# Mutating a nanobody against ribonuclease VapC

The binder covered a mostly helical surface of ribonuclease VapC from Pseudomonadota, where hydrophobic side chains and exposed backbone lay beside a pair of acidic residues.

Target sequence: MIILDTNVVSELMKAEPDEQVIAWLGQQPVASLFTTTITQAEIFYGLSLLPEGRRKQALLEAANLMFIEDLADRILSFDASAAMSYSDILGERRRAGKTMSQFNAQIAAIAQSRGAKLATRNVKDFIDSGIDIVDPWRR

Starting nanobody (VHH): QLQLVESGGGLVQAGGSLRLSCTASGSFSRMGWFRQGPGKEREFVAYIYWSSGRTYYADSVKGRFTISRDNAKNTLYLQMNSLKSEDTAVYYCAAARIGSPDEYAVWGKGTRVTVSS

Predicted complex (target, then binder):
């Protein structure tokens, strides 16, 4: 189980995604790829800030395709199990002298509660949180 | 690495049936079948979204062809019934990457279907 963070999902929605990310994705079984409702919320909120026009509409269509079709039944919620992991995640970051946003902590908690890896570009935002991290932009 | 292997093509009489198979490895959004008849451009036949199972068909094959998948075998199928001479083509399996609504990233080598009268 690999959870795709917001920056990975955003990259996959681009017209010309980074070739390293595409190569990494092609090596993963489709059944292993997940995301979160946190990422879903971040993506759609970010799109809501764009000017009206063809670019915004194309990205909204791509986002709907991503979450309704491509990742159908693979979008994990912040549930009671993840809630139990949340304080442990923040506690480990705090003991390491590091802050963590509420959204990142919720994503990390979902990953920890499922024994999942997290795929992200922003490794530093999740290091010392007690989860396995993969950077698709690096080998 | 995403790879596609097709099978099941052959010669069949009009009104007959064939089932095409395509085995895939790696991750993808959807898989589909395309065909290229003699002297024609490649045309869409059908596709299926792998995770949701939602299907789409070209008008020319609706009610005659059925696309399906076996998740355990990572295999795409095309059941072709009530075949007509105009269905004679090389049939290609294709897979689109996650996040790409308009592109198929990987194509099979094709399998020939010939419908005789």

Numbering runs sequentially along each chain, without an antibody scheme. All structures and mutation outcomes were computed predictions, and none was measured.

At the start, binder Y49, S52 and R54 surrounded target E69, while binder S29, S51, I98 and G99 met target D70. Each design below mutated the best binder so far, called the parent.

## G to I at position 26, S to W at 51, I to V at 98, P to M at 101

Given these four mutations, the design was expected to bind far less well than the parent. Binder S51 had hydrogen-bonded to the backbone of target D70, I98 and P101 had rested on the target helix around M66, and binder G26 had only grazed the surface. The variant could not be placed reliably, and no single mutation could be blamed.

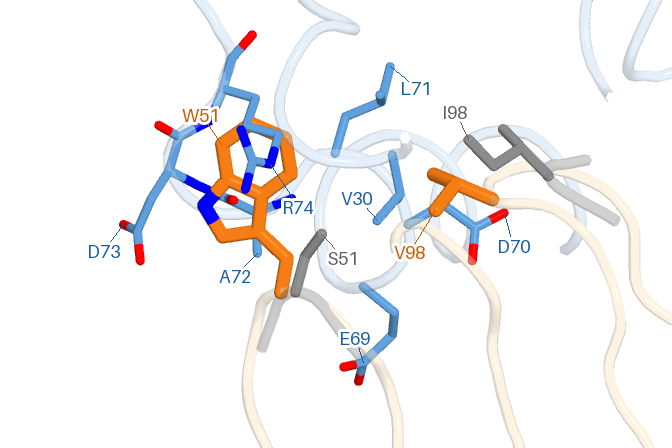
S to W at 51 and I to V at 98 on the parent's pose, with old side chains gray, new ones orange and target residues, including D70 and A72, blue. Each close-up shows one of several predicted models, with close polar atoms joined by dashes; a bond that most other predictions lack is treated as absent in the text.

## G to A at position 99

The short version for G to A: far worse predicted binding. The backbone of binder G99 had hydrogen-bonded to target D70, and alanine left no dependable pose. This loop may have needed glycine's small size or conformational freedom.

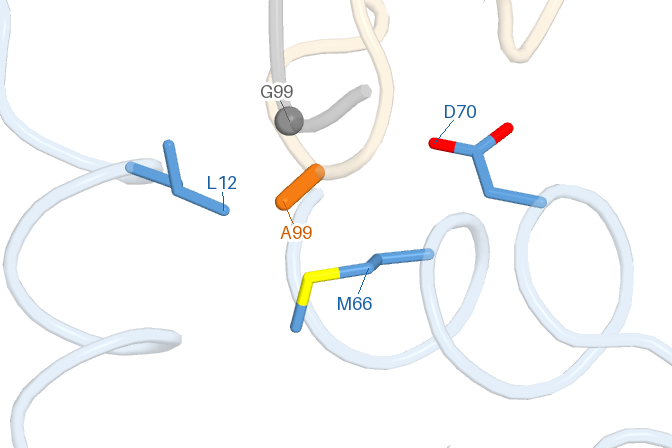
G to A at 99, with target L12, M66 and D70.

## S to K at positions 51 and 52, I to F at 98, P to S at 101

For this combination, the model expected binding to fall sharply. The binder's two serines had hydrogen-bonded to target D70 and E69. Lysines might seem natural partners for an acidic patch, yet no convincing complex emerged, although the mutations at 98 and 101 could also have been responsible.

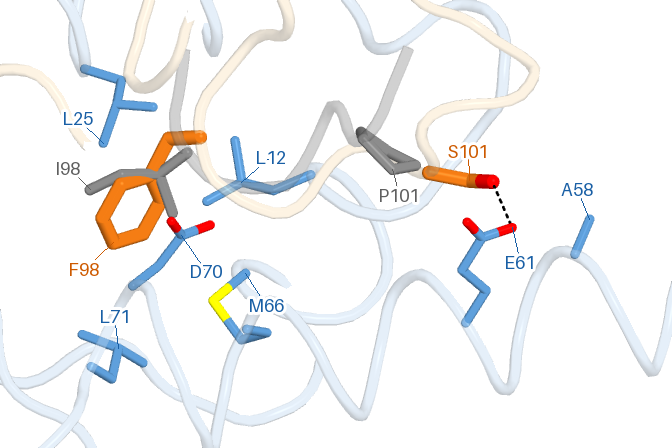
I to F at 98 and P to S at 101, with target L12, E61 and M66.

## S to I at position 29

Given S to I, predicted binding fell far short of the parent's. Binder S29 had sat against target D70, and with isoleucine the pose became uncertain. A branched hydrocarbon was probably a poor neighbor for that carboxylate.

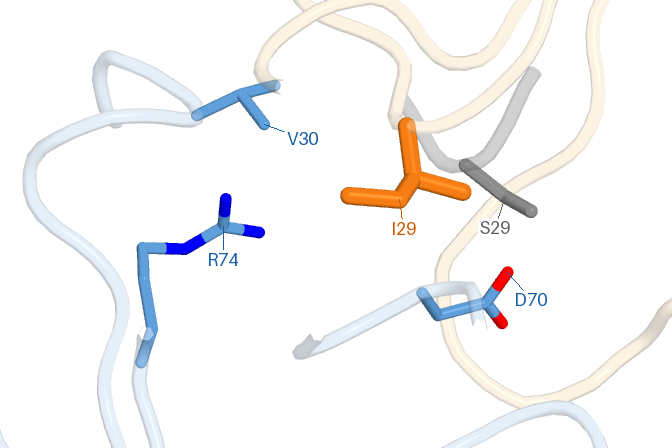
S to I at 29, with target V30, D70 and R74.

## S to G at position 52

In short, S to G was predicted to give much weaker binding. Glycine removed the hydroxyl with which binder S52 had hydrogen-bonded to target E69, a plausible reason why no reliable pose remained.

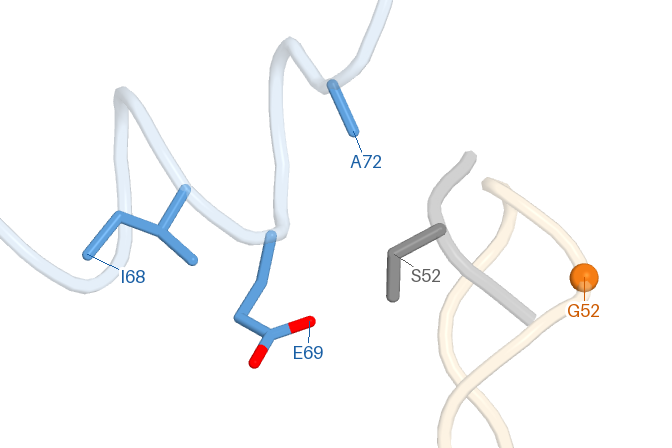
S to G at 52 on the parent's pose, with target E69 and A72.

## Y to I at position 49

For Y to I, binding was expected to drop steeply. The ring of binder Y49 had lain against target E69. The shorter isoleucine may have been unable to supply that broad contact, and the binder found no clear placement.

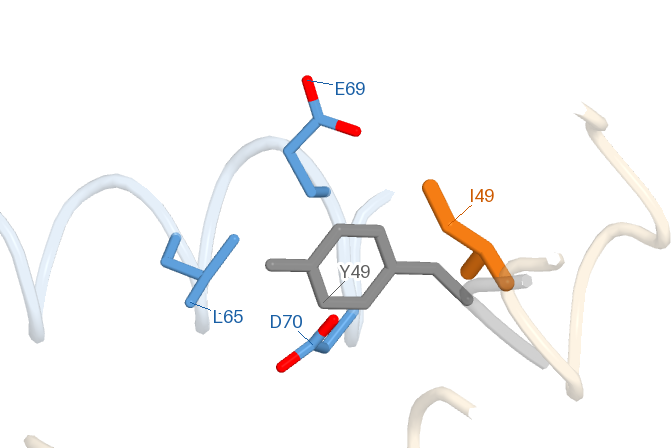
Y to I at 49, with target L65, E69 and D70.

## Y to W at position 49

Given Y to W, the design was predicted to trail far behind the parent. Tyrosine's contact with target E69 again gave way to an uncertain pose. An aromatic ring alone was apparently insufficient, so tyrosine's shape or hydroxyl may have mattered.

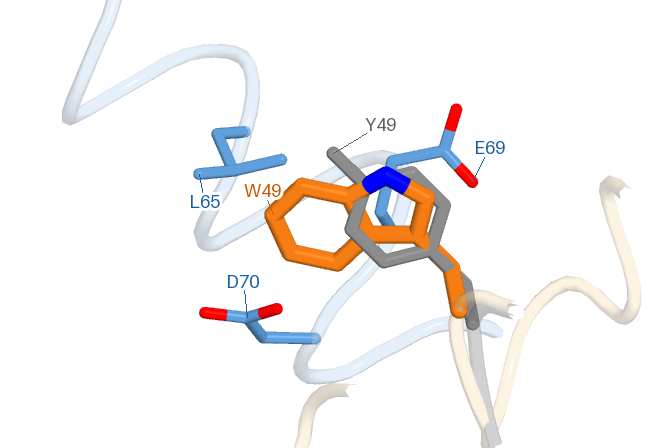
Y to W at 49 on the parent's pose, with target L65, E69 and D70.

## S to Q at position 27, I to V at 98, G to F at 99, P to Y at 101

The verdict on these four: far worse modelled binding. Binder S27 had hydrogen-bonded to the target backbone at L25 and Q28, and G99 to target D70. No trustworthy pose survived. Since even alanine had been poorly tolerated at 99, phenylalanine was a reasonable suspect, though it was not tested alone.

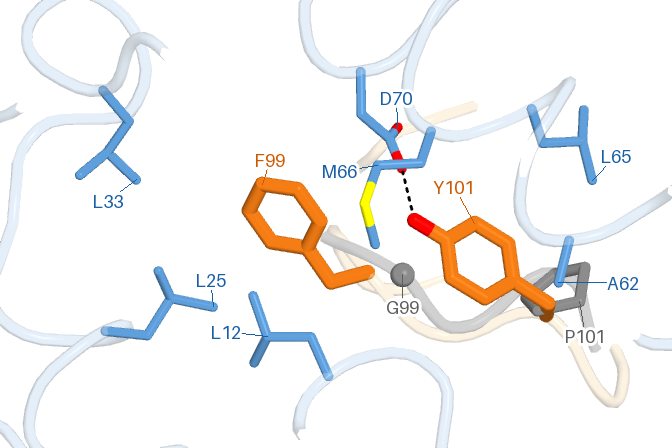
G to F at 99 and P to Y at 101, with target L65, M66 and D70.

## S to M at position 52

For S to M, the model expected a large loss of binding. Methionine could not replace serine's hydrogen bond to target E69, and the complex was left undefined. Both a smaller and a larger residue had now fared badly, which pointed to the hydroxyl.

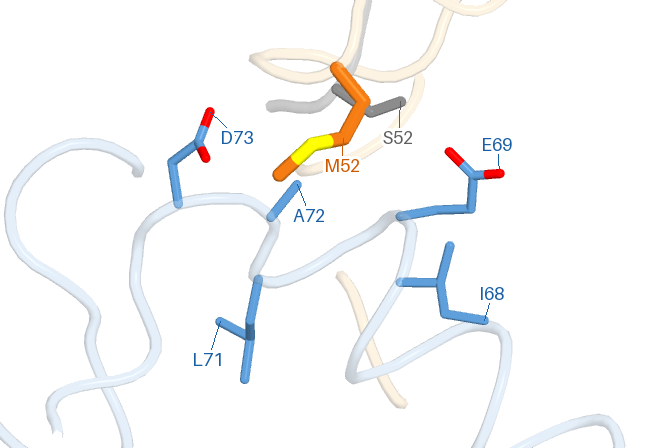
S to M at 52 on the parent's pose, with target I68, E69 and A72.

## S to N at position 51

Given S to N, the design was expected to surpass the parent in binding by a wide margin. Binder N51 kept serine's hydrogen bond to the backbone of target D70 and its contact with target A72, and added packing against D70. The longer polar side chain seemingly filled more space without sacrificing the bond. This design became the parent.

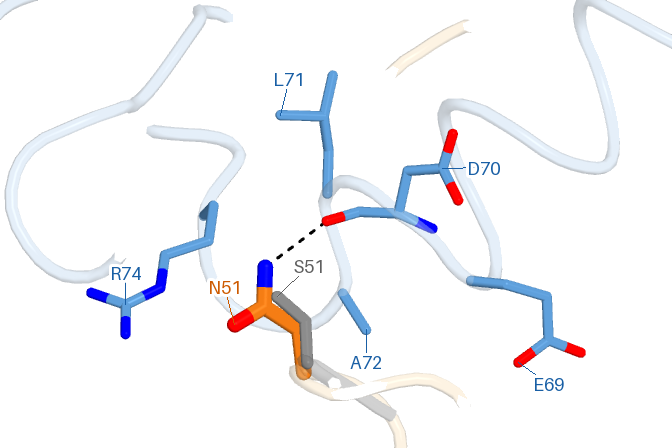
S to N at 51, with target D70, A72 and R74.

## F to W at position 28, N to M at 51, S to N at 52, R to V at 54

The short version for this set: much worse predicted binding. Binder F28 had only brushed target V30, but N51 and S52 had made hydrogen bonds at the acidic pair, and R54 a salt bridge with target E69. Disturbing all three polar contacts could explain the lack of a credible pose.

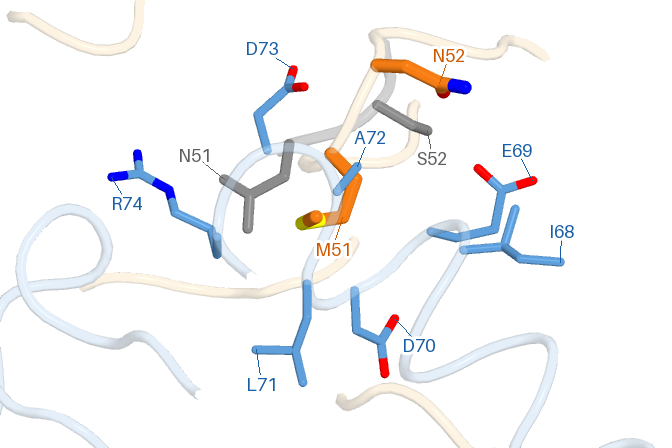
N to M at 51 and S to N at 52 on the parent's pose, with target E69, D70 and A72.

## S to Y at position 29, W to S at 50, A to R at 96, R to N at 97

For these mutations, predicted binding fell heavily. The pose shifted, and binder Y29 traded serine's hydrogen bond to target D70 for one to the backbone of target V30. Binder S50 nearly lost tryptophan's contact with V30, N97 kept target I22 but lost P17, and position 96 still had no stable partner. Binder N51 also left target A72. New bonds from S27 to the target backbone apparently did not compensate.

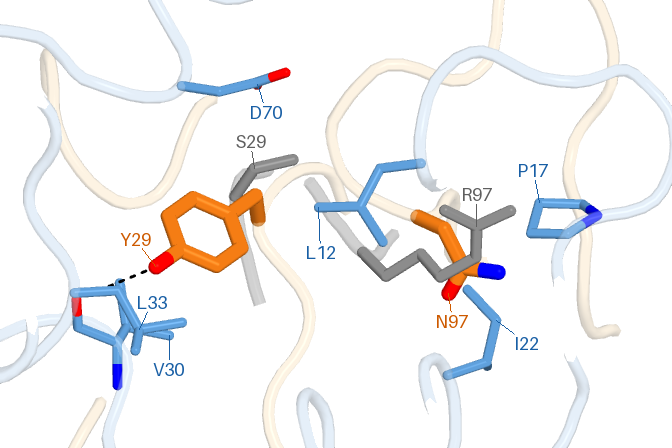
S to Y at 29 and R to N at 97, with target I22, V30 and D70.

## I to F at position 98

Given I to F, the design was expected to fall short of the parent in binding. Binder I98 had touched target M66 and L71, whereas the ring reached target L12, L33, D70 and L71. Contact with M66 disappeared, as did that between binder N51 and target A72, so the extra bulk may have disturbed the surrounding fit.

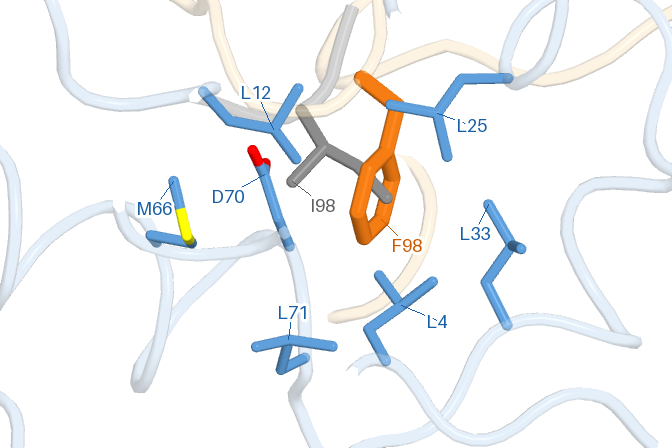
I to F at 98, with target L12, L33, M66 and L71.

## W to Y at position 50, R to N at 97, I to F at 98, A to Y at 105

In brief, these four were predicted to improve binding. Binder Y105 lay against target P17 and I22, where alanine had made no lasting contact. It took over that patch from R97, while N97 met target L25. Binder Y50 touched target A31 as well as V30, and F98 reached target L4, L12 and L33, this time retaining M66.

Elsewhere, binder R30 gained a salt bridge to target D70, while S29 and G99 lost contacts with it. The credit could not be divided from this design alone, and all four mutations passed into the new parent.

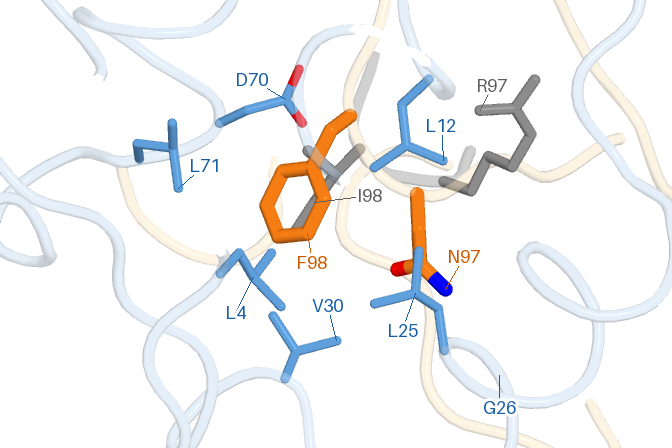
I to F at 98 and R to N at 97, with target L4, L12, L25 and L71.

## S to F at position 27, Y to N at 50, N to W at 51, G to I at 99

For this group, the model expected binding to fall sharply. The binder shifted, with F27 moving from target V30 to L12 and L25, and W51 spreading onto target L4, L33 and L71. Binder N50 and I99 hardly reached the target, and S52 lost its hydrogen bond to the side chain of target E69, bonding to its backbone instead. The new hydrophobic contacts seemingly could not repay the disruption.

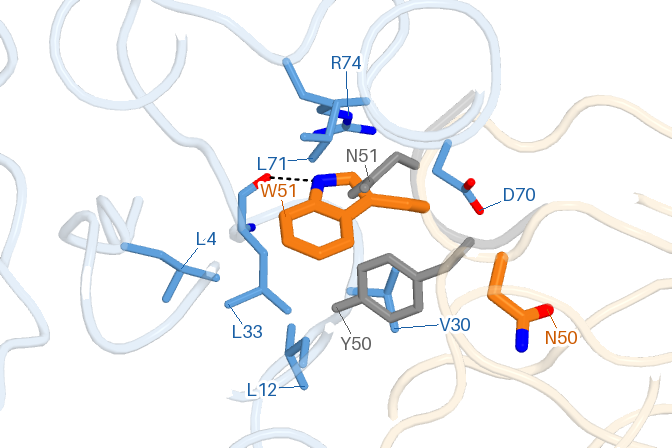
N to W at 51 and Y to N at 50, with the parent laid onto the new pose beside target V30, L33 and D70.

## P to V at position 101

Given P to V, binding was predicted to be weaker than the parent's. Binder P101 had nestled against target A62 and L65, whereas valine only skimmed L65. Proline's ring probably both fitted the helix and held the loop in shape.

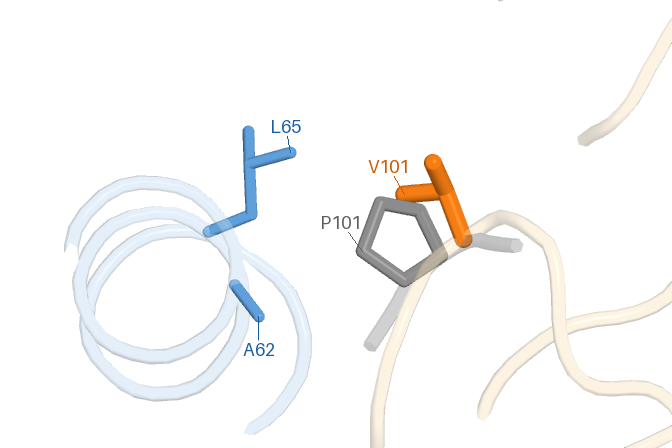
P to V at 101, with target A62 and L65.

## F to L at position 98

The short version for F to L: better predicted binding. Leucine gave up target L4 and L33 but kept L12, M66, D70 and L71. Binder S29 regained target D70, and Y105 added a hydrogen bond to the backbone of target L12. The smaller side chain may have let its neighbors settle, and this design became the parent.

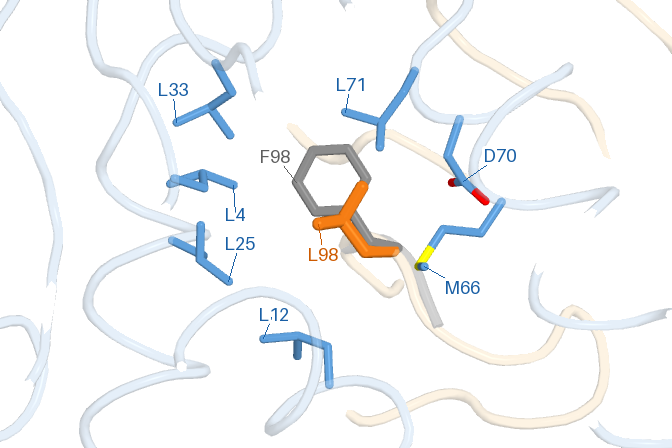
F to L at 98, with target L12, M66, D70 and L71.

## Y to A at position 105

For Y to A, the model expected a steep fall in binding. Alanine lost tyrosine's packing against target P17 and I22 and its bond to the L12 backbone, while binder S27 and S29 also lost contacts. This reversal isolated Y105 as important in this parent, so the tyrosine was kept.

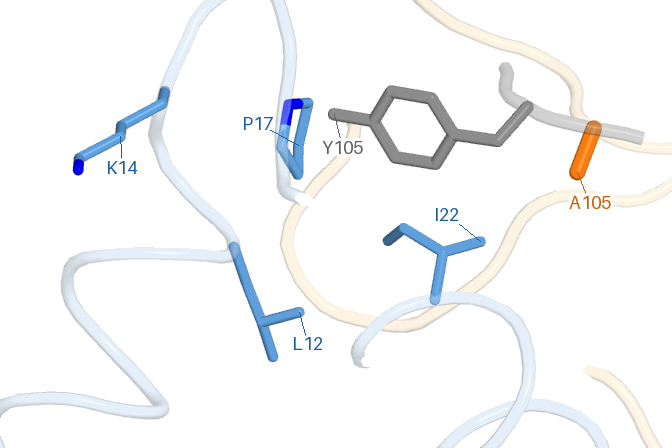
Y to A at 105, with target L12, P17 and I22.

## The resulting design

The best design overall: QLQLVESGGGLVQAGGSLRLSCTASGSFSRMGWFRQGPGKEREFVAYIYYNSGRTYYADSVKGRFTISRDNAKNTLYLQMNSLKSEDTAVYYCAAANLGSPDEYYVWGKGTRVTVSS

It carried W to Y at position 50, S to N at 51, R to N at 97, I to L at 98 and A to Y at 105. Its interface was modelled with confidence, and it was predicted to bind far better than the start.

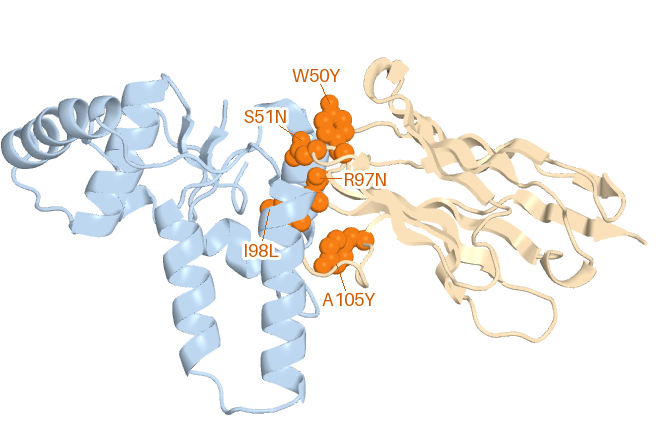
The whole final complex, with the target pale blue, the binder pale orange and side chains that differ from the start as orange spheres.

## What this target wants from a binder

The predictions favored a closely fitted polar network around the target's acidic pair. Target E69 was served by tyrosine at binder position 49, a serine hydroxyl at 52 and arginine at 54. Target D70 was served by serine at 29, arginine at 30 and asparagine at 51, which bonded to its backbone.

On the hydrophobic surface, they favored leucine at binder position 98 against target L12, M66 and L71, proline at 101 against target A62 and L65, and tyrosine at 105 across target P17 and I22. Binder S27 and Y50 covered target V30.

They disfavored replacing the serines at 29 and 52 with hydrophobic residues, exchanging Y49 or P101, removing the ring at 105 and, at least in the starting design, enlarging G99. Extra bulk was also best avoided where it won new contacts at the expense of those already in place.